# Nanobody mutations against a DUF4219 domain-containing protein

The target was a DUF4219 domain-containing protein from Pentapetalae.

Target sequence: MASNNVPFQVPVLTKSNYDNWSLRMKAILGAHDVWEIVEKGFIEPENEGSLSQTQKDGLRDSRKRDKKALCLLYQGLDEDTFEKVVEATSAKEAWEKLRTSYKGADQVKKVRLKTLRG

Starting nanobody, numbered sequentially along the chain: EVQLVESGGGLVQPGGSLRLSCAASGRTSSVIAYGWFRQAPGKGRELVASIVSLSPVTYYPDSVEGRFTISRDNAKRMVYLQMNSLRAEDTAVYYCAALRNTPDGGSYQYWGQGTQVTVSS

Predicted complex (target, then binder):
């Protein structure tokens, strides 16, 4: 039973829908103001203690946006895919792993069809 | 099958704190995320916290951010909700839920029986 306040209905990624899934997922991430952190990433410092207060505040915001993005991304994955990307340390890394895994398979399928006709 | 049992609800004064617990059992290895939902009388269920089962990733809506903290202990198969700075509008039945991905999409499919939280002066 879904409530009227469960806003995290996201598309499920399959082996055949990466292009449509990625467009819908980008739109959802944008609506939550977190697409930029997925696209550009952010820098995790090795020594947080040396940062100014302004730098600490910015880092906190980046980490919060990154975690929100990861929450949305993971909800669209089956168990096998989830286990493969959960080791990612950022939403950017997770997104790129998904793109490489699924976009590449889609491109190989398109090339194979052209070769058989050719 | 995943079974969820909540505990820790009760009566508390405004500004007070409570910690809710959720014991998970069954096939919990398939769970992608745990969530806490609440339902006030006459209203729909509202997600107030979620946590990914295999990472420290969490989410909170604006209404509780900064006041509520979700956590988990995978070894004990427990999920917790720490609620601080409670307000009268936090009064609701609180449910633990588990998200499992299916061919039809991601949704919270498994729910506990609920535990009542009442914030009253």

All structures and binding effects described here were computed, not measured.

## Asn101 to Arg

Asn101, in CDR3, was changed to Arg. Its contacts were unknown because the starting nanobody could not be placed reliably on the target. Predicted engagement of the target waned. The mutant also lacked a reliable placement, leaving no structural explanation, and the starting design remained the parent.

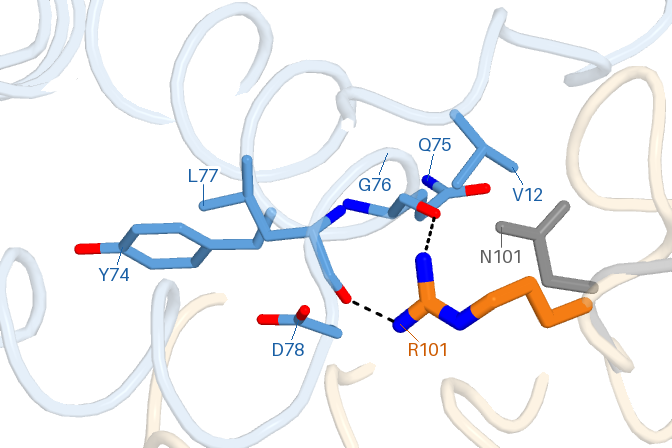
Asn101 to Arg near target Val12, Gln75 and Leu77, with the old binder laid onto the new pose (old side chain gray, new orange, target residues blue). Each close-up shows one of several predicted models, with close polar atoms joined by dashes; the discussion ignores those that don't recur across predictions.

## Leu99 to Val and Thr102 to Asp

Two CDR3 residues with no assignable contacts were changed together, Leu99 to Val and Thr102 to Asp. The mutant was classified as strongly affinity-enhancing in the prediction and became the parent.

A defined complex emerged, yet Val99 made no consistent contact and Asp102 only grazed target Val12 and Asp78. The pair may have favored a loop shape that presented the intervening Asn101 to the target, but neither mutation could be credited alone.

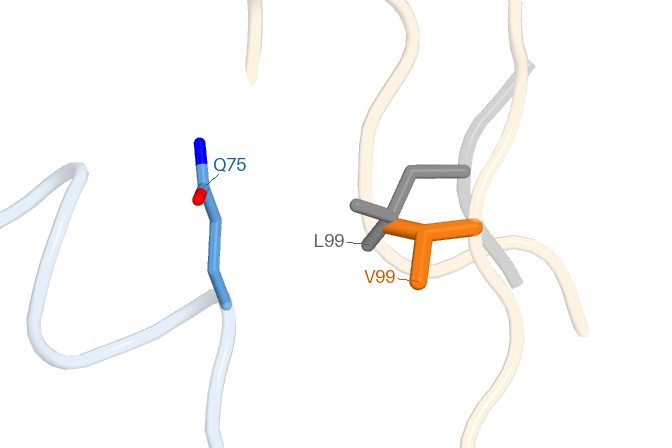
Leu99 to Val beside target Gln75.

## Asn101 to Met

Binder Asn101, now resting against target Val12 and Leu77 and hydrogen-bonding to the backbone of Gln75 and Leu77, was changed to Met. Following this mutation, the target was predicted to be bound far worse than by the parent, and the binding mode became uncertain. Met lacks the amide that made those bonds, which probably removed an anchor.

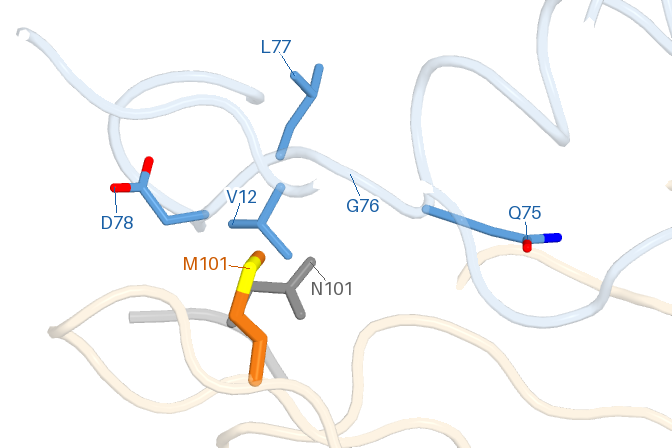
Asn101 to Met with target Val12, Gln75, Gly76, Leu77 and Asp78.

## Ser50 to Lys

Ser50 in CDR2, which lightly touched target Cys71 and Gln75, was changed to Lys. The variant lost much of its predicted affinity and had no dependable placement. A long, charged side chain probably could not be accommodated so close to the target helix.

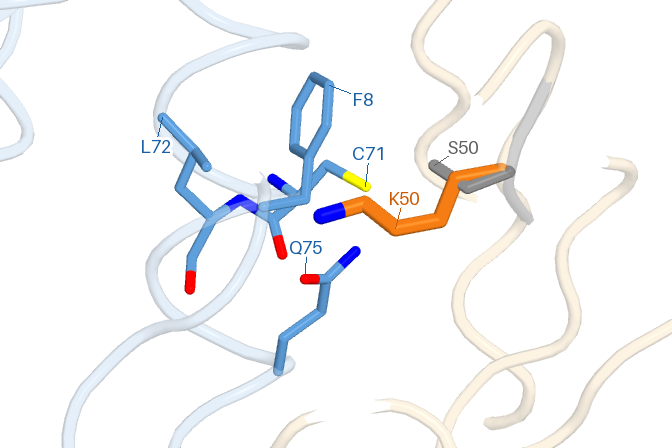
Ser50 to Lys near target Phe8, Cys71 and Gln75, with the variant laid onto the earlier design's pose.

## Gly105 to Asp

Gly105 in CDR3, which brushed target Val12 and Thr14, was changed to Asp. Modelled engagement weakened, and the parent was kept. Asp105 made only a glancing contact, with target Ala2. The loop may have depended on the small size or backbone freedom of glycine.

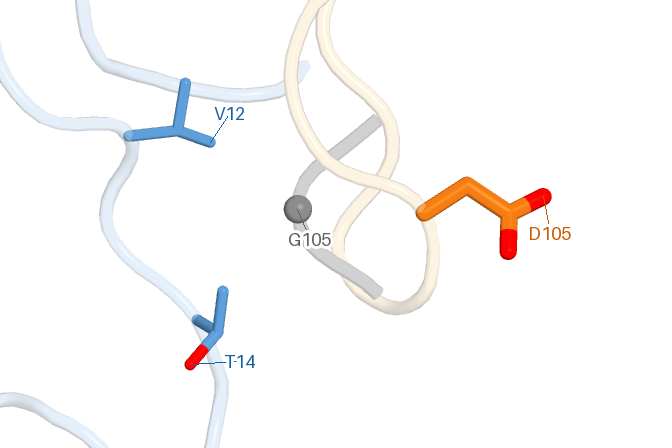
Gly105 to Asp beside target Val12 and Thr14.

## Tyr59 to Ile

Tyr59 in CDR2, which lay against target Lys68 and Cys71, was changed to Ile. The mutation was computed to be strongly affinity-reducing, and no trustworthy complex was obtained. A flat aromatic ring can cover the aliphatic stem of a lysine, and the shorter, branched Ile probably could not reproduce that fit.

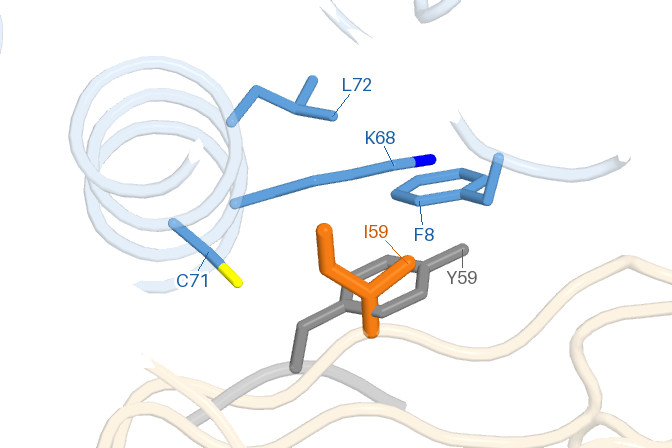
Tyr59 to Ile with target Phe8, Lys68, Cys71 and Leu72.

## Ala33 to Leu

Ala33 in CDR1, in marginal contact with target Gln75, was changed to Leu. The target was expected to be bound better by this mutant, which became the parent.

Leu33 nestled against target Cys71 and Gln75, and the nanobody shifted. Binder Ile32, Leu54 and Val99 gained contacts with target Tyr74, Val86 and Gln75, respectively. Binder Tyr59 left target Cys71, and binder Asn101 lost both its Val12 contact and its bond to the Gln75 backbone. Leu apparently filled space that Ala had left empty, and the added hydrophobic contact seemed to outweigh the losses.

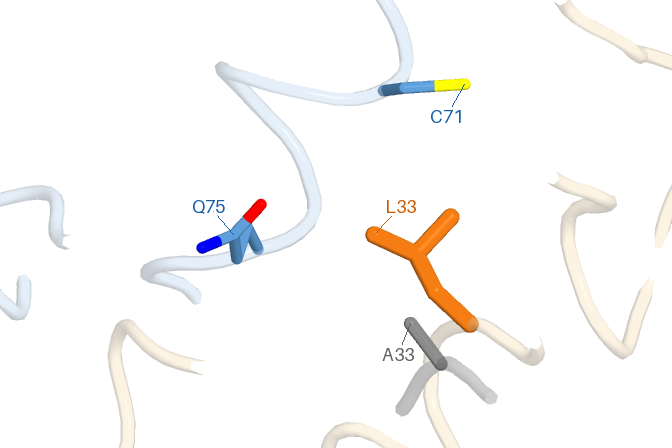
Ala33 to Leu beside target Cys71 and Gln75.

## Tyr59 to Glu

Binder Tyr59, still lying along target Lys68, was changed to Glu. The variant lost predicted affinity by a wide margin, and its placement was unresolved. Although Glu could in principle pair with lysine, this result and that for Ile suggested that the ring mattered more than charge complementarity.

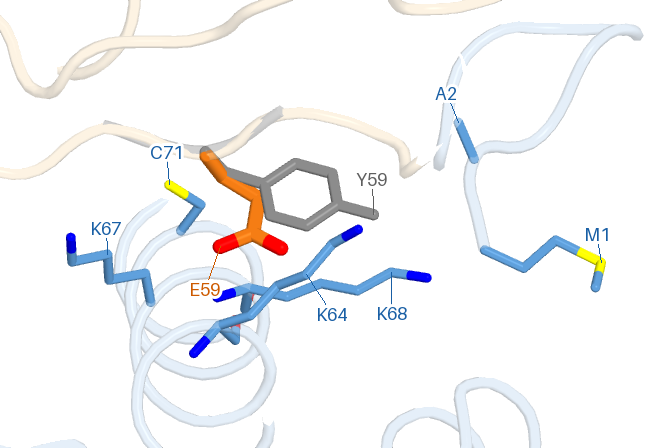
Tyr59 to Glu near target Lys64, Lys67 and Lys68, with the variant laid onto the earlier design's pose.

## Ser55 to Lys

Ser55 in CDR2, which just reached target Val86, was changed to Lys. Computed engagement fell sharply, and the mutation was discarded. Lys55 nevertheless leaned on target Val86 and hydrogen-bonded to the backbone of Val86 and Ala88, while framework Leu47 gained contact with target Phe8. These added contacts did not explain the decline.

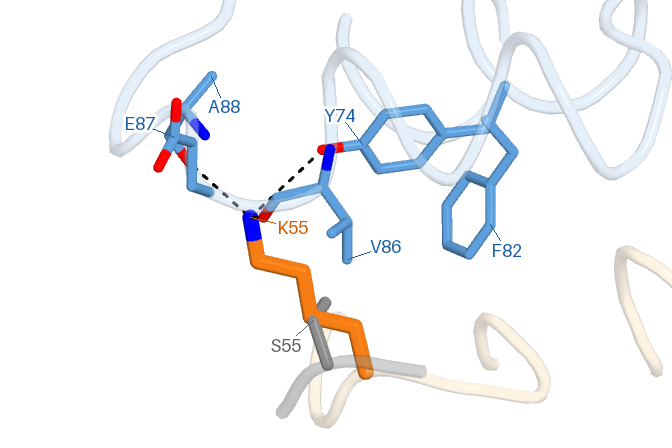
Ser55 to Lys with target Phe82, Val86, Glu87 and Ala88.

## Tyr59 to Pro and Gly105 to Tyr

Binder Tyr59, against target Lys68, was changed to Pro, and binder Gly105, skimming target Val12, to Tyr. The prediction classed the mutant as strongly affinity-reducing, with no well-defined complex. Pro removed the aromatic ring and may have distorted the strand, while Tyr may have crowded CDR3. Both positions had already resisted substitution, and their effects could not be separated.

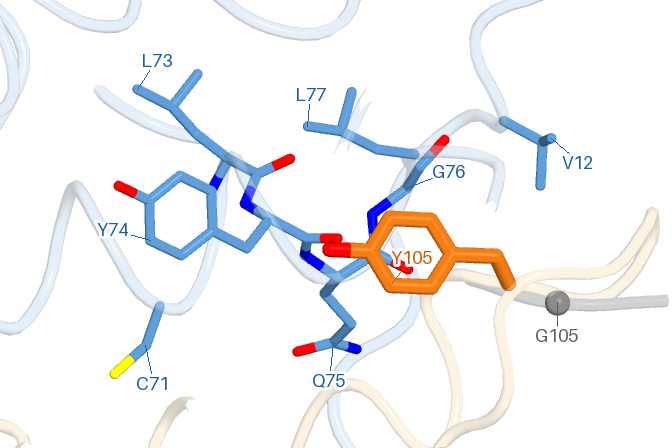
Gly105 to Tyr near target Val12, Tyr74, Gln75 and Leu77, with the variant laid onto the earlier design's pose.

## Val31 to Gly and Val52 to Met

Val31 in CDR1, at the edge of target Phe82, was changed to Gly, and Val52 in CDR2, seated on target Tyr74 and Phe82, to Met. Following these mutations, predicted binding was far worse than that of the parent.

Both positions kept their partners, but the nanobody moved. Binder Leu33 and Val99 picked up target Phe8, and binder Asn101 regained Val12. However, binder Ile32, Leu33 and Leu54 lost target Tyr74, Cys71 and Val86, respectively. Either the longer Met or the more flexible Gly could have unsettled the fit against the helices.

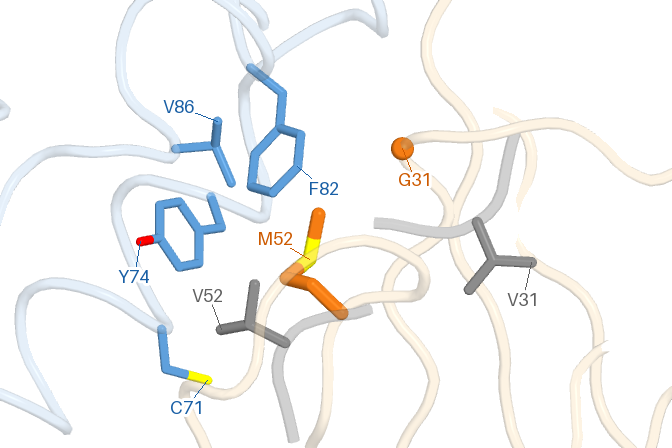
Val52 to Met and Val31 to Gly with target Cys71, Tyr74, Phe82 and Val86.

## Leu33 to Tyr

Binder Leu33, in contact with target Cys71 and Gln75, was changed to Tyr. The variant suffered a large loss of predicted affinity.

Tyr33 kept only target Gln75, and the binder shifted, giving up the contacts that Ile32, Leu54 and Val99 had gained when Leu33 was introduced. Framework Phe37 met target Val6, and binder Asn101 recovered Val12 and its Gln75 backbone bond, evidently without compensating. The site appeared to suit a medium aliphatic side chain, with Ala too small and Tyr too bulky.

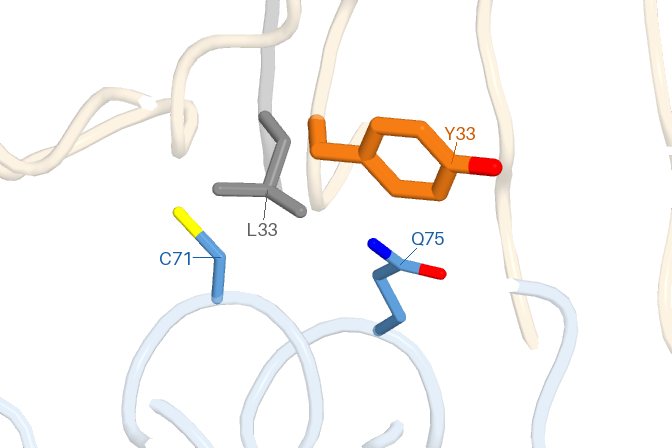
Leu33 to Tyr beside target Cys71 and Gln75.

## Ser50 to Arg

Binder Ser50, in faint contact with target Cys71, was changed to Arg. Predicted engagement dropped steeply, and the complex could no longer be modelled with confidence. As with Lys, limited room was a likely cause, perhaps compounded by repulsion from nearby target lysines.

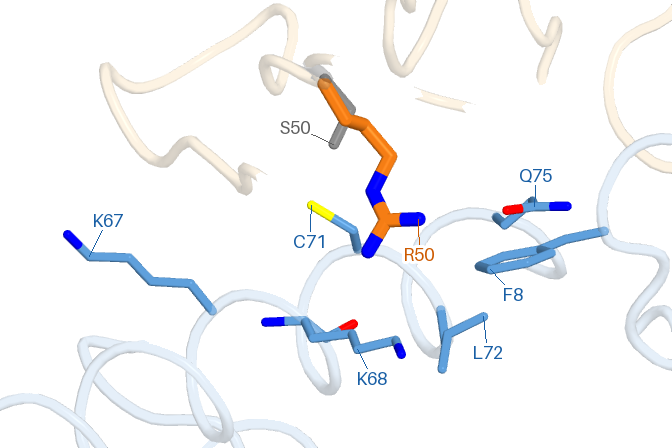
Ser50 to Arg near target Lys67, Lys68, Cys71 and Gln75, with the variant laid onto the earlier design's pose.

## Tyr108 to Thr

Tyr108 in CDR3, which grazed target Phe8 and Gln75, was changed to Thr. The mutation was computed to be about affinity-neutral and was not carried forward.

Thr108 made no stable contact. As the binder shifted, its Leu33, Ala97 and Val99 gained target Phe8, while Leu33 and Val99 lost target Gln75 and Asn101 lost target Asp78. These exchanges may have roughly cancelled, suggesting that the ring at 108 was dispensable.

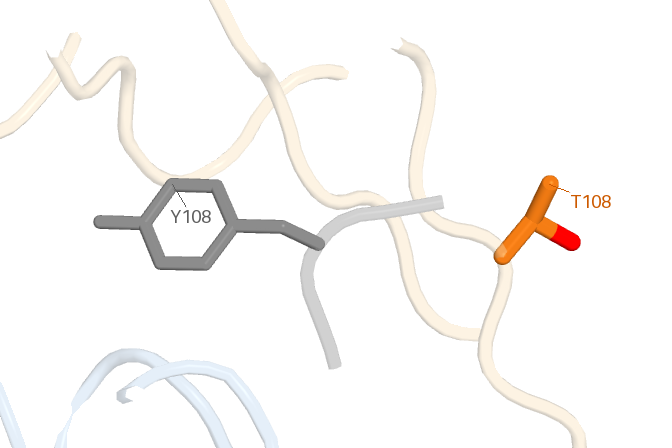
Tyr108 to Thr, with the old binder laid onto the new pose and no target residue close enough to be drawn.

## Gln109 to Ser

Gln109 in CDR3, which had no persistent contact with the target, was changed to Ser. The target was predicted to be bound better after this mutation, and the mutant became the parent.

Ser109 likewise stayed clear of the target. Elsewhere, binder Ser30 formed a hydrogen bond with target Glu79, and binder Asn101 regained Val12 and the Gln75 backbone bond while releasing Asp78 and Glu79. Binder Val99 lost target Gln75. The benefit was probably indirect, arising from an adjustment at the base of CDR3.

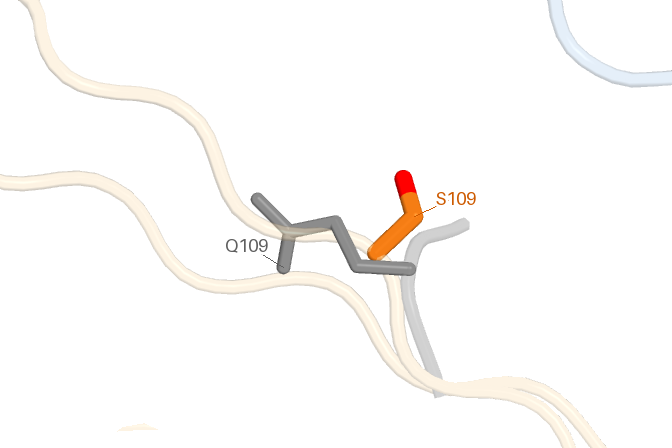
Gln109 to Ser, with no target residue close enough to be drawn.

## Ile32 to Phe and Asn101 to Leu

Ile32 in CDR1, set against target Tyr74 and Phe82, was changed to Phe. Binder Asn101, touching target Val12 and Leu77 and bonded to the Gln75 and Leu77 backbone, was changed to Leu. The variant lost a great deal of predicted affinity and had no credible placement. Leu, like Met, could not supply the amide's hydrogen bonds, which may have been enough to cause the loss. The effect of Phe32 was not isolated.

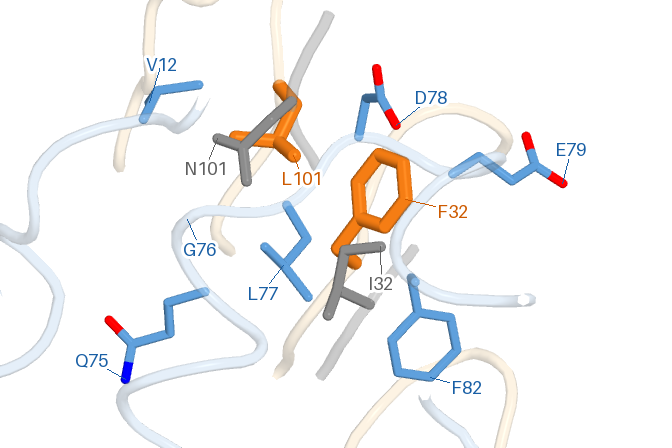
Asn101 to Leu and Ile32 to Phe with target Val12, Gln75, Leu77 and Phe82.

## Pro56 to Asp

Pro56 in CDR2, which made no regular contact with the target, was changed to Asp. Modelled engagement waned markedly, and the parent was kept. Asp56 made no regular contact either, but neighboring Leu54 and Val57 lost their hold on target Val86 and Lys67, respectively. The rigid proline probably shaped the turn that positioned both residues.

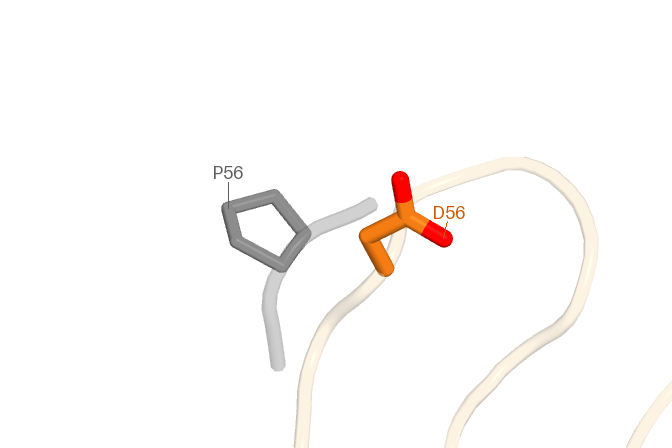
Pro56 to Asp, with no target residue close enough to be drawn.

## Best design and the preferences of the target

The best design carried Ala33 to Leu, Leu99 to Val, Thr102 to Asp and Gln109 to Ser. It was predicted to bind far better than the starting nanobody, with a confidently modelled interface.

Final sequence: EVQLVESGGGLVQPGGSLRLSCAASGRTSSVILYGWFRQAPGKGRELVASIVSLSPVTYYPDSVEGRFTISRDNAKRMVYLQMNSLRAEDTAVYYCAAVRNDPDGGSYSYWGQGTQVTVSS

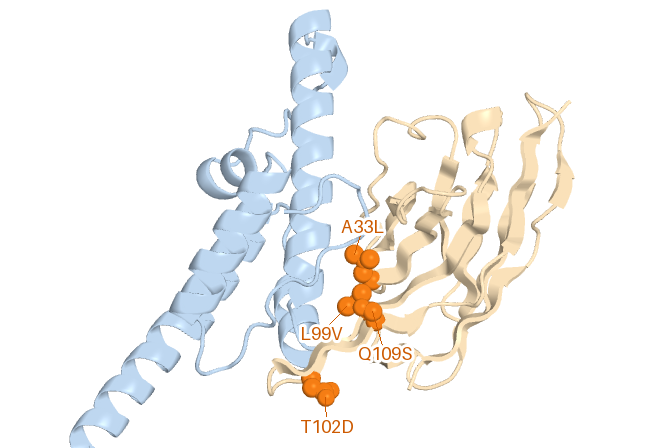
The whole final complex, with the target pale blue, the binder pale orange and the side chains that differ from the start shown as orange spheres.

The predictions favored aliphatic side chains against the target's helices. Binder Ile32 and Val52 covered target Tyr74 and Phe82, Leu54 met Phe82 and Val86, Val57 met Lys67 and Leu70, and Leu33 met Cys71. They also favored Tyr at binder position 59, against target Lys64 and Lys68, and Asn at 101, whose amide bonded to the target backbone at Gln75 and Leu77.

Further contacts, not probed by mutation, surrounded this core. Framework Asp62 and Glu65 formed salt bridges with target Lys64, which also bonded to the backbone of binder Tyr60. Framework Phe37 touched target Val6 and Pro7, and Leu47 made a backbone hydrogen bond with target Asn5. Binder Ser30 and Pro103 engaged target Glu79 and Asp78, respectively.

Residues with little direct contact also mattered: the predictions favored Ser50, Ser55, Pro56, Gly105, Ser109 and the Val99 and Asp102 pair in the binder. They disfavored long basic side chains at 50 and 55, a bulky ring at 33, loss of the ring at 59 or the amide at 101, and replacement of the loop residues Pro56 and Gly105.